Scientist: The target is a DUF2442 domain-containing protein from Dyadobacter: MKISKVWFDETNIYLVLDSGHTIGNPLGWFKRLENASEAQRLRFEIGPLGDSIHWEELDEDLSLESFFDFKRELNYAKI

The starting binder is a nanobody: QVQLVESGGGLVQAGGSLRLSCAASGRKIIPYTMGWYRQAPGKQRELVAAISSDGSTKYGDFVKGRFTISRGNAKNTVYLQMNSLSVEDTAVYYCAADPEVYVDRDFPLEEEYQYWGQGTQVTVSS

The two are predicted to dock like this:
Amino acid sequence: MKISKVWFDETNIYLVLDSGHTIGNPLGWFKRLENASEAQRLRFEIGPLGDSIHWEELDEDLSLESFFDFKRELNYAKI
Amino acid sequence: QVQLVESGGGLVQAGGSLRLSCAASGRKIIPYTMGWYRQAPGKQRELVAAISSDGSTKYGDFVKGRFTISRGNAKNTVYLQMNSLSVEDTAVYYCAADPEVYVDRDFPLEEEYQYWGQGTQVTVSS
């Protein structure tokens, strides 16, 4: 699976996959993104395999698999 | 939800200039892409110009350097400076916006823009 689209709202980062699924996680889980300006968040690069996202300015990296793991943990925690 | 409000349309003589403005309001989300489409009677709607938050721009082929899209400092407002207008530029001009950043393309396809304004009429007299 590959990242096809990225967007943000006031509280979350959303990754849209080439499968059509959308996965959202709170910005508060990623302190460097949470503290960044809206413009800084939008300055990212997608890795060559399409399964990671990098903010050079913020020195932050996320993988798609770790993004899934956060979602699964929330489901098990039944918040 | 985002509301788009266009202004600056009207009647202008051929060879003249107009400046269109569009402001996004409602939620405090700055759309990544904003742009302008136009539709003349009996024609399909077509891209005029689009601009992303990183400043990248795209123009319809018919623009031929006559129009310039720009974005305000807060990035929730987009402008279209239209110079050297001709009768063929007569149309309803629609503001459009989309929050999503596409990995494999620089801009949304027309059908992918999530927000549309009601349109502003531009009429160019000979």

Colleague: All structures and outcomes here are computed predictions, with no binding measured.

Scientist: Binder I29 touches target D9, and binder I30 rests against target E38, hydrogen-bonding to it through the backbone. Would I29Y with I30R raise or lower binding?

Colleague: Lower it, the prediction says. No reliable pose emerges to show why, so the starting design remains the template, our best so far.

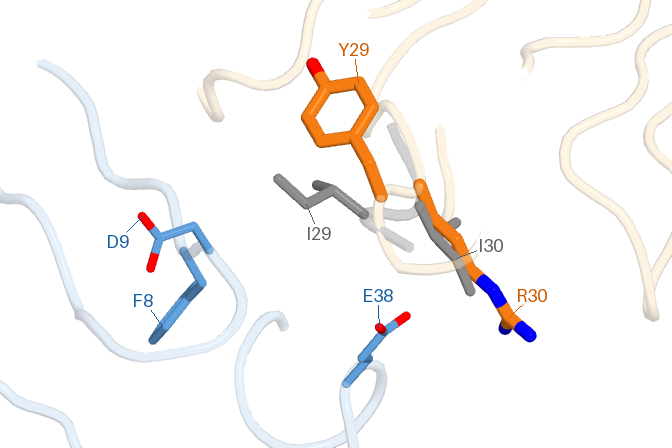
I29Y and I30R near target F8, D9 and E38, with old side chains gray, new ones orange and target residues blue. The close-ups each come from a single predicted structure, whose polar contacts are dashed; the text counts only contacts that most of the models share.

Scientist: Do K28Y and V101Q make the binder stick better? K28 grazes target E10, while V101 pairs backbones with target V6 and leans on target F44.

Colleague: No, predicted binding is much worse, and the placement is uncertain. Polar glutamine may suit that hydrophobic patch poorly.

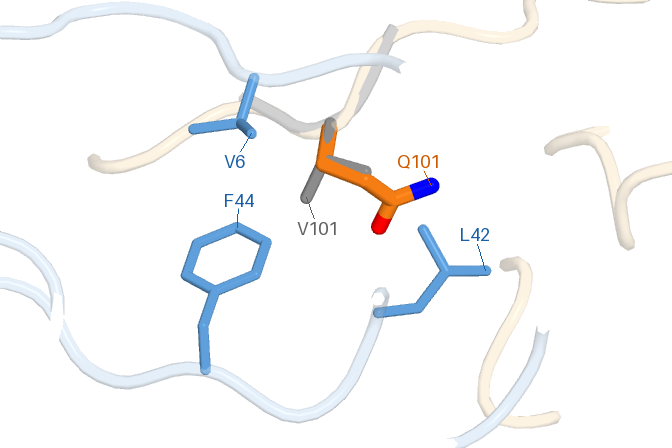
V101Q beside target V6, L42 and F44.

Scientist: Can Y32F, E100K and D106P be regarded as beneficial? Y32 touches target L42, E100 lies against target W7 and salt-bridges to target K5, and D106 has no lasting contact.

Colleague: No, they are predicted to be detrimental, with no dependable pose. Lysine at 100 could turn attraction to target K5 into repulsion.

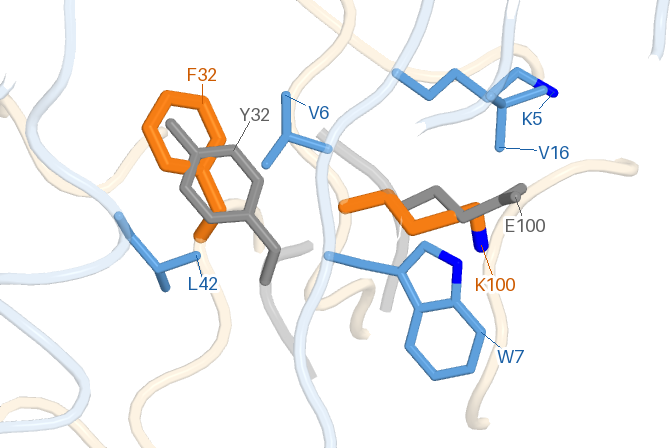
E100K and Y32F with target K5, W7 and L42.

Scientist: Assess whether P99W with V101T damages binding. P99 brushes target V6 and W7, and V101 contacts target V6 and F44.

Colleague: It does; modelled binding suffers badly, and the pose is unresolved. Losing proline may loosen the CDR3 loop, while threonine brings a hydroxyl to a nonpolar site.

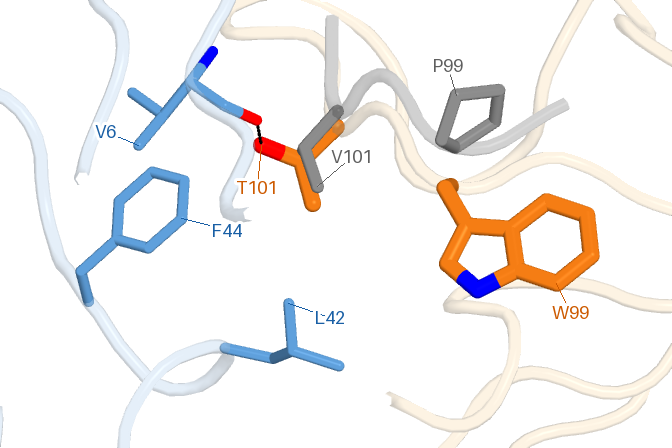
V101T and P99W with target V6, L42 and F44.

Scientist: Would swapping the template for a candidate with I29F and P99L improve our hit? I29 sits on target D9, and P99 skims target V6 and W7.

Colleague: No, a large predicted setback. There are no trustworthy contacts to explain it, though the loop again loses proline's rigidity.

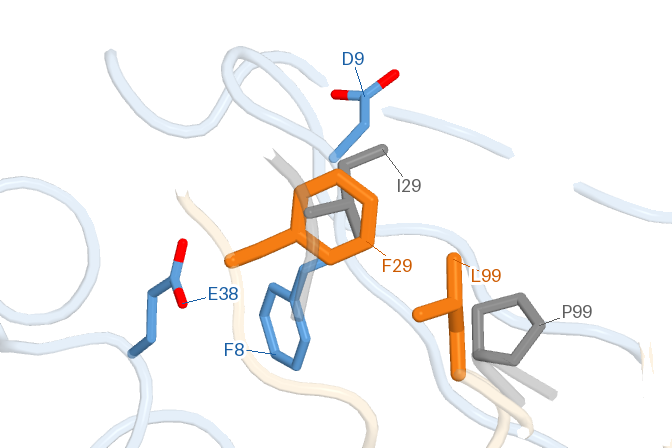
I29F and P99L with target F8, D9 and E38.

Scientist: With E100D, V101Y and V103I, would the binder hold more firmly? E100 meets target K5 and W7, and V101 meets target V6 and F44. V103 nestles against target I3, S4 and I46, pairing backbones with S4.

Colleague: No, far less firmly in the model, which finds no convincing arrangement. Aspartate may be too short for the salt bridge, or isoleucine too bulky, but the effects cannot be separated.

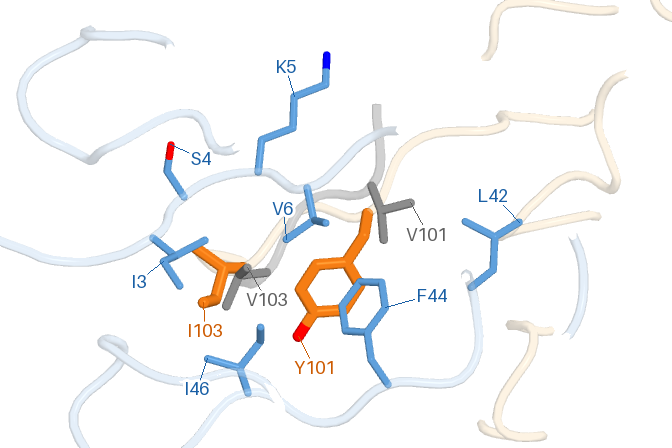
V101Y and V103I among target I3, S4, V6, F44 and I46.

Scientist: Would E100P, Y102S and Q114D raise or lower binding? E100 and Y102 both touch target K5, while Q114 has no regular partner.

Colleague: Lower it sharply, by prediction, leaving the pose in doubt. Proline removes a charge and serine an aromatic ring, plausibly weakening the hold on that lysine.

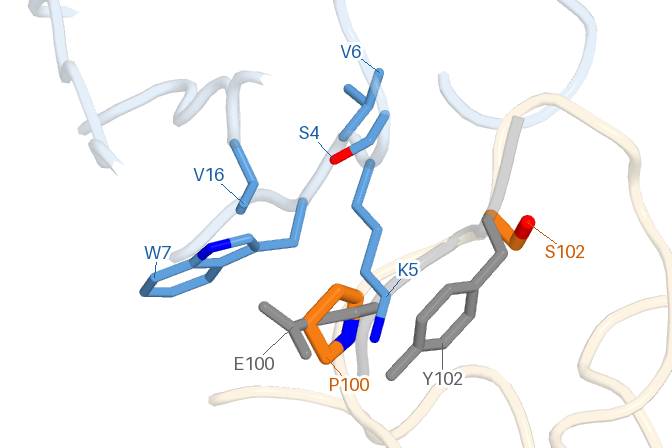
E100P and Y102S around target S4, K5 and W7.

Scientist: Do I29V and I30D, replacing the residues against target D9 and E38, make it stick better?

Colleague: No, computed binding is much worse. The binder cannot be placed reliably, but aspartate near acidic target E38 could be repelled.

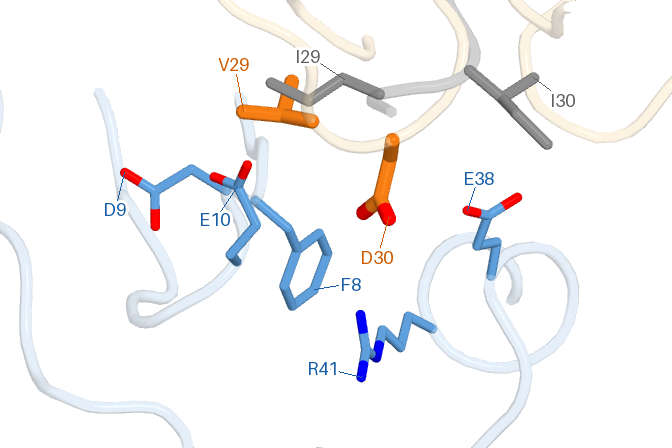
I29V and I30D near target D9, E10 and E38.

Scientist: Is S52A with V101Y beneficial? S52 makes no persistent contact, and V101 still touches target V6 and F44.

Colleague: Yes, the pair is predicted to be beneficial and enters the template. Y101 keeps the backbone bond and packs against both target V6 and F44. Binder I30 gains target A39 and L42, and binder Y32 gains target F44. The ring may cover the hydrophobic patch better, although S52A could contribute and V101Y also appeared in a losing candidate.

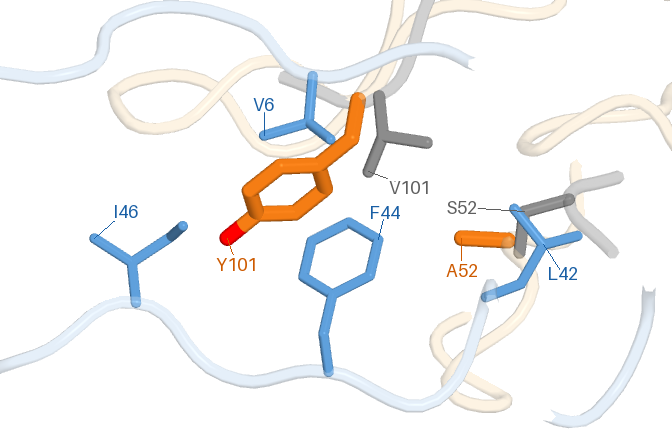
V101Y and S52A with target V6, L42, F44 and I46.

Scientist: Assess whether I29R, I30E and Y101N damage binding. I29 touches target D9, I30 touches target E38, A39 and L42, and Y101 covers target V6 and F44.

Colleague: They do; expected binding falls steeply, with no settled pose. Charged or small polar side chains probably sacrifice the hydrophobic packing.

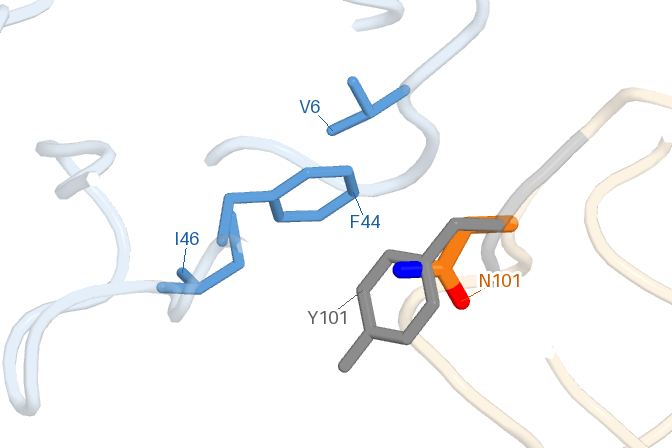
Y101N, laid onto the template's pose, beside target V6, F44 and I46.

Scientist: Would a candidate with R27S, I29V and V103I improve our hit? R27 salt-bridges to target E10, I29 meets target D9, and V103 meets target I3, S4 and I46.

Colleague: No, a major setback in the prediction, with the contacts undetermined. Serine cannot keep the salt bridge, and isoleucine may again crowd position 103.

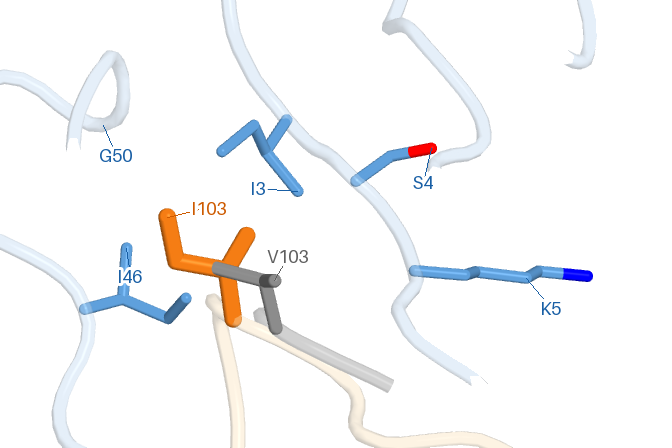
V103I beside target I3, S4 and I46.

Scientist: Would I29L, T33H and S53Y make it hold more firmly? I29 rests on target D9, T33 has no stable contact, and S53 touches target L42.

Colleague: Yes, more firmly as modelled, so all three join the template. L29 makes a backbone hydrogen bond to target E38, and H33 remains unengaged. Y53 packs against target L42 and hydrogen-bonds to target R43 and the backbone of target A39. Tyrosine's reach along this helix may help, though its effect is not isolated.

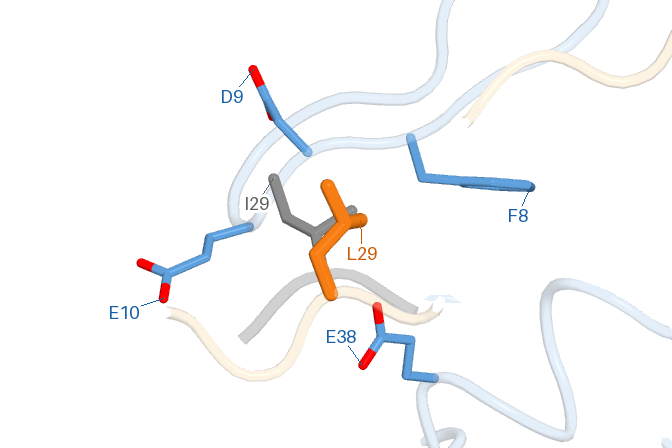
I29L near target F8, D9, E10 and E38.

Scientist: Would Y32V, E100Y and R105E raise or lower binding? Y32 now only grazes target L42, E100 holds target K5 and W7, and R105 has no consistent contact.

Colleague: Lower it greatly, the model suggests. It offers no credible pose, but losing the salt bridge to target K5 is a plausible cause.

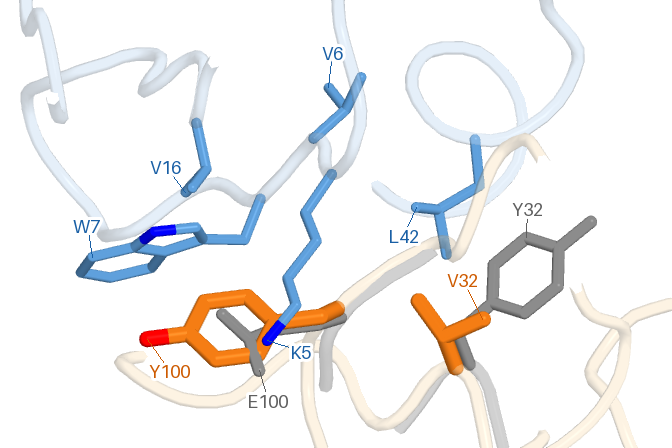
E100Y and Y32V with target K5, W7 and L42.

Scientist: Do the reversions L29I, Y53S and Y101V make it stick better? L29 bonds to target E38, Y53 engages target A39, L42 and R43, and Y101 covers target V6 and F44.

Colleague: No, predicted binding is much worse. I29 returns to target D9 and binder Y32 to target L42, but S53 disengages and binder I30 loses target A39 and L42. V101 keeps its backbone bond to target V6 without packing there. The smaller side chains probably leave too much surface uncovered.

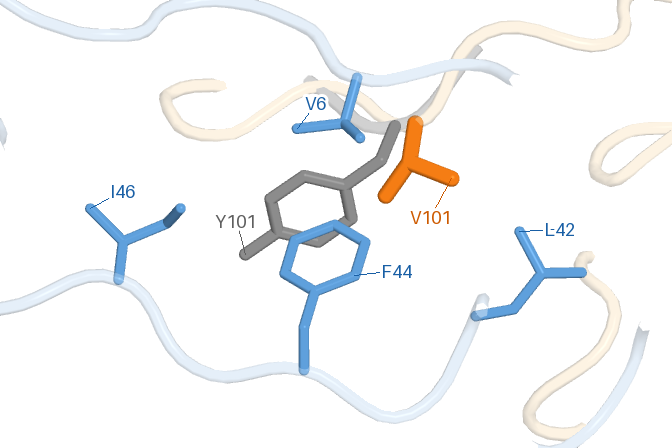
Y101V beside target V6, L42, F44 and I46.

Scientist: Can P31L with Y32V be regarded as beneficial? P31 has no sustained contact, and Y32 just brushes target L42.

Colleague: Yes, the predicted benefit is large, and both enter the template. V32 packs against target L42, while L31 stays unengaged. Binder R27 gains a salt bridge to target D9, binder K28 pairs backbones with target E10, and binder L29 reaches target W7. The hydrogen bonds from L29 to target E38 and from binder Y53 to target A39 disappear. Removing proline and a bulky ring may let the CDR1 loop resettle, though Y32V also featured in an earlier loss.

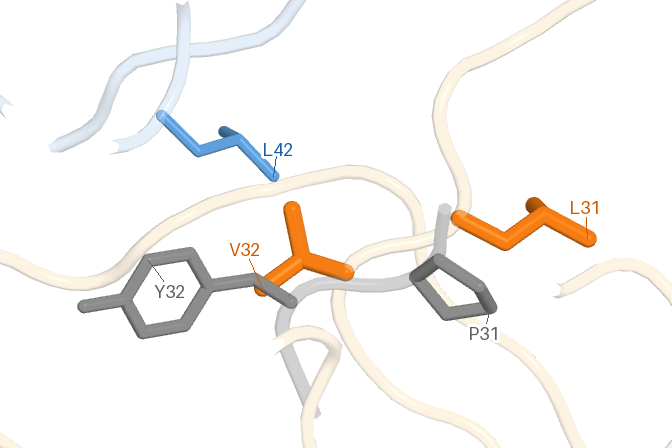
Y32V and P31L near target L42.

Scientist: Assess whether K28Y, E100K and Y102P damage binding. K28 lies against target E10 with that backbone bond, E100 holds target K5 and W7, and Y102 leans on target K5.

Colleague: They do; computed binding suffers severely. Y28 touches target E10 and hydrogen-bonds to target E38, but loses the backbone pairing. K100 keeps its packing without the salt bridge, and P102 hardly reaches target S4 and K5. Binder V103 and E112 pick up target K5, the latter by a salt bridge. However, binder I30 loses target L42 and a backbone bond to target F8, and binder Y101 stops packing against target V6. The gains apparently cannot offset disruption in both loops.

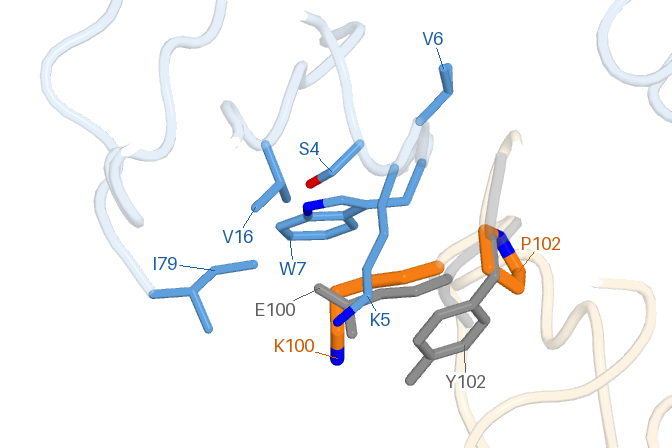
E100K and Y102P around target S4, K5, V6 and W7.

Scientist: Which design is best overall?

Colleague: The template carrying I29L, P31L, Y32V, T33H, S52A, S53Y and V101Y, predicted to bind far better than the start, with a confidently modelled interface: QVQLVESGGGLVQAGGSLRLSCAASGRKLILVHMGWYRQAPGKQRELVAAIAYDGSTKYGDFVKGRFTISRGNAKNTVYLQMNSLSVEDTAVYYCAADPEYYVDRDFPLEEEYQYWGQGTQVTVSS

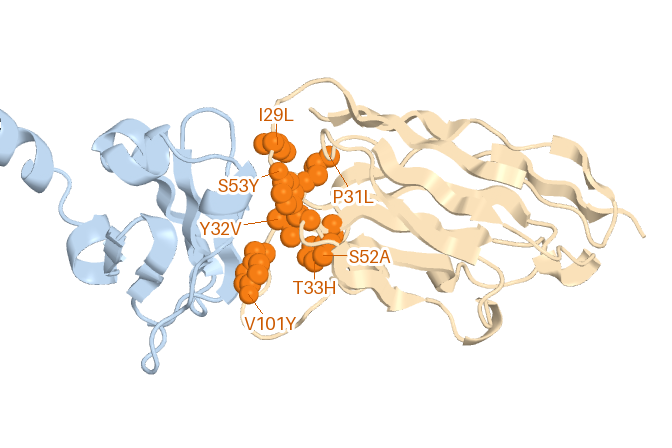
The whole final complex, with the target pale blue, the binder pale orange and side chains that differ from the start as orange spheres.

Scientist: What does this target want from a binder?

Colleague: The predictions favor backbone pairing along the target strand from S4 to F8 and the loop after it. Binder V103, Y101, I30 and K28 pair with target S4, V6, F8 and E10, respectively.

In CDR3, they favor glutamate at 100 and tyrosine at 102 against target K5, tyrosine at 101 over target V6 and F44, and compact valine at 103 by target I3 and I46. Elsewhere they favor arginine at 27 opposite target D9, leucine at 29 on target W7, and aliphatic residues at 30 and 32 on target L42, with leucine between them. Tyrosine at 53 also covers target L42 and, in the final design, hydrogen-bonds to target E38.

They disfavor candidates with a charge at binder position 30, glutamine, threonine or asparagine at 101, isoleucine at 103, or replacements of binder P99, E100 or Y102. Every candidate changes several residues, so each preference for a single position is an inference.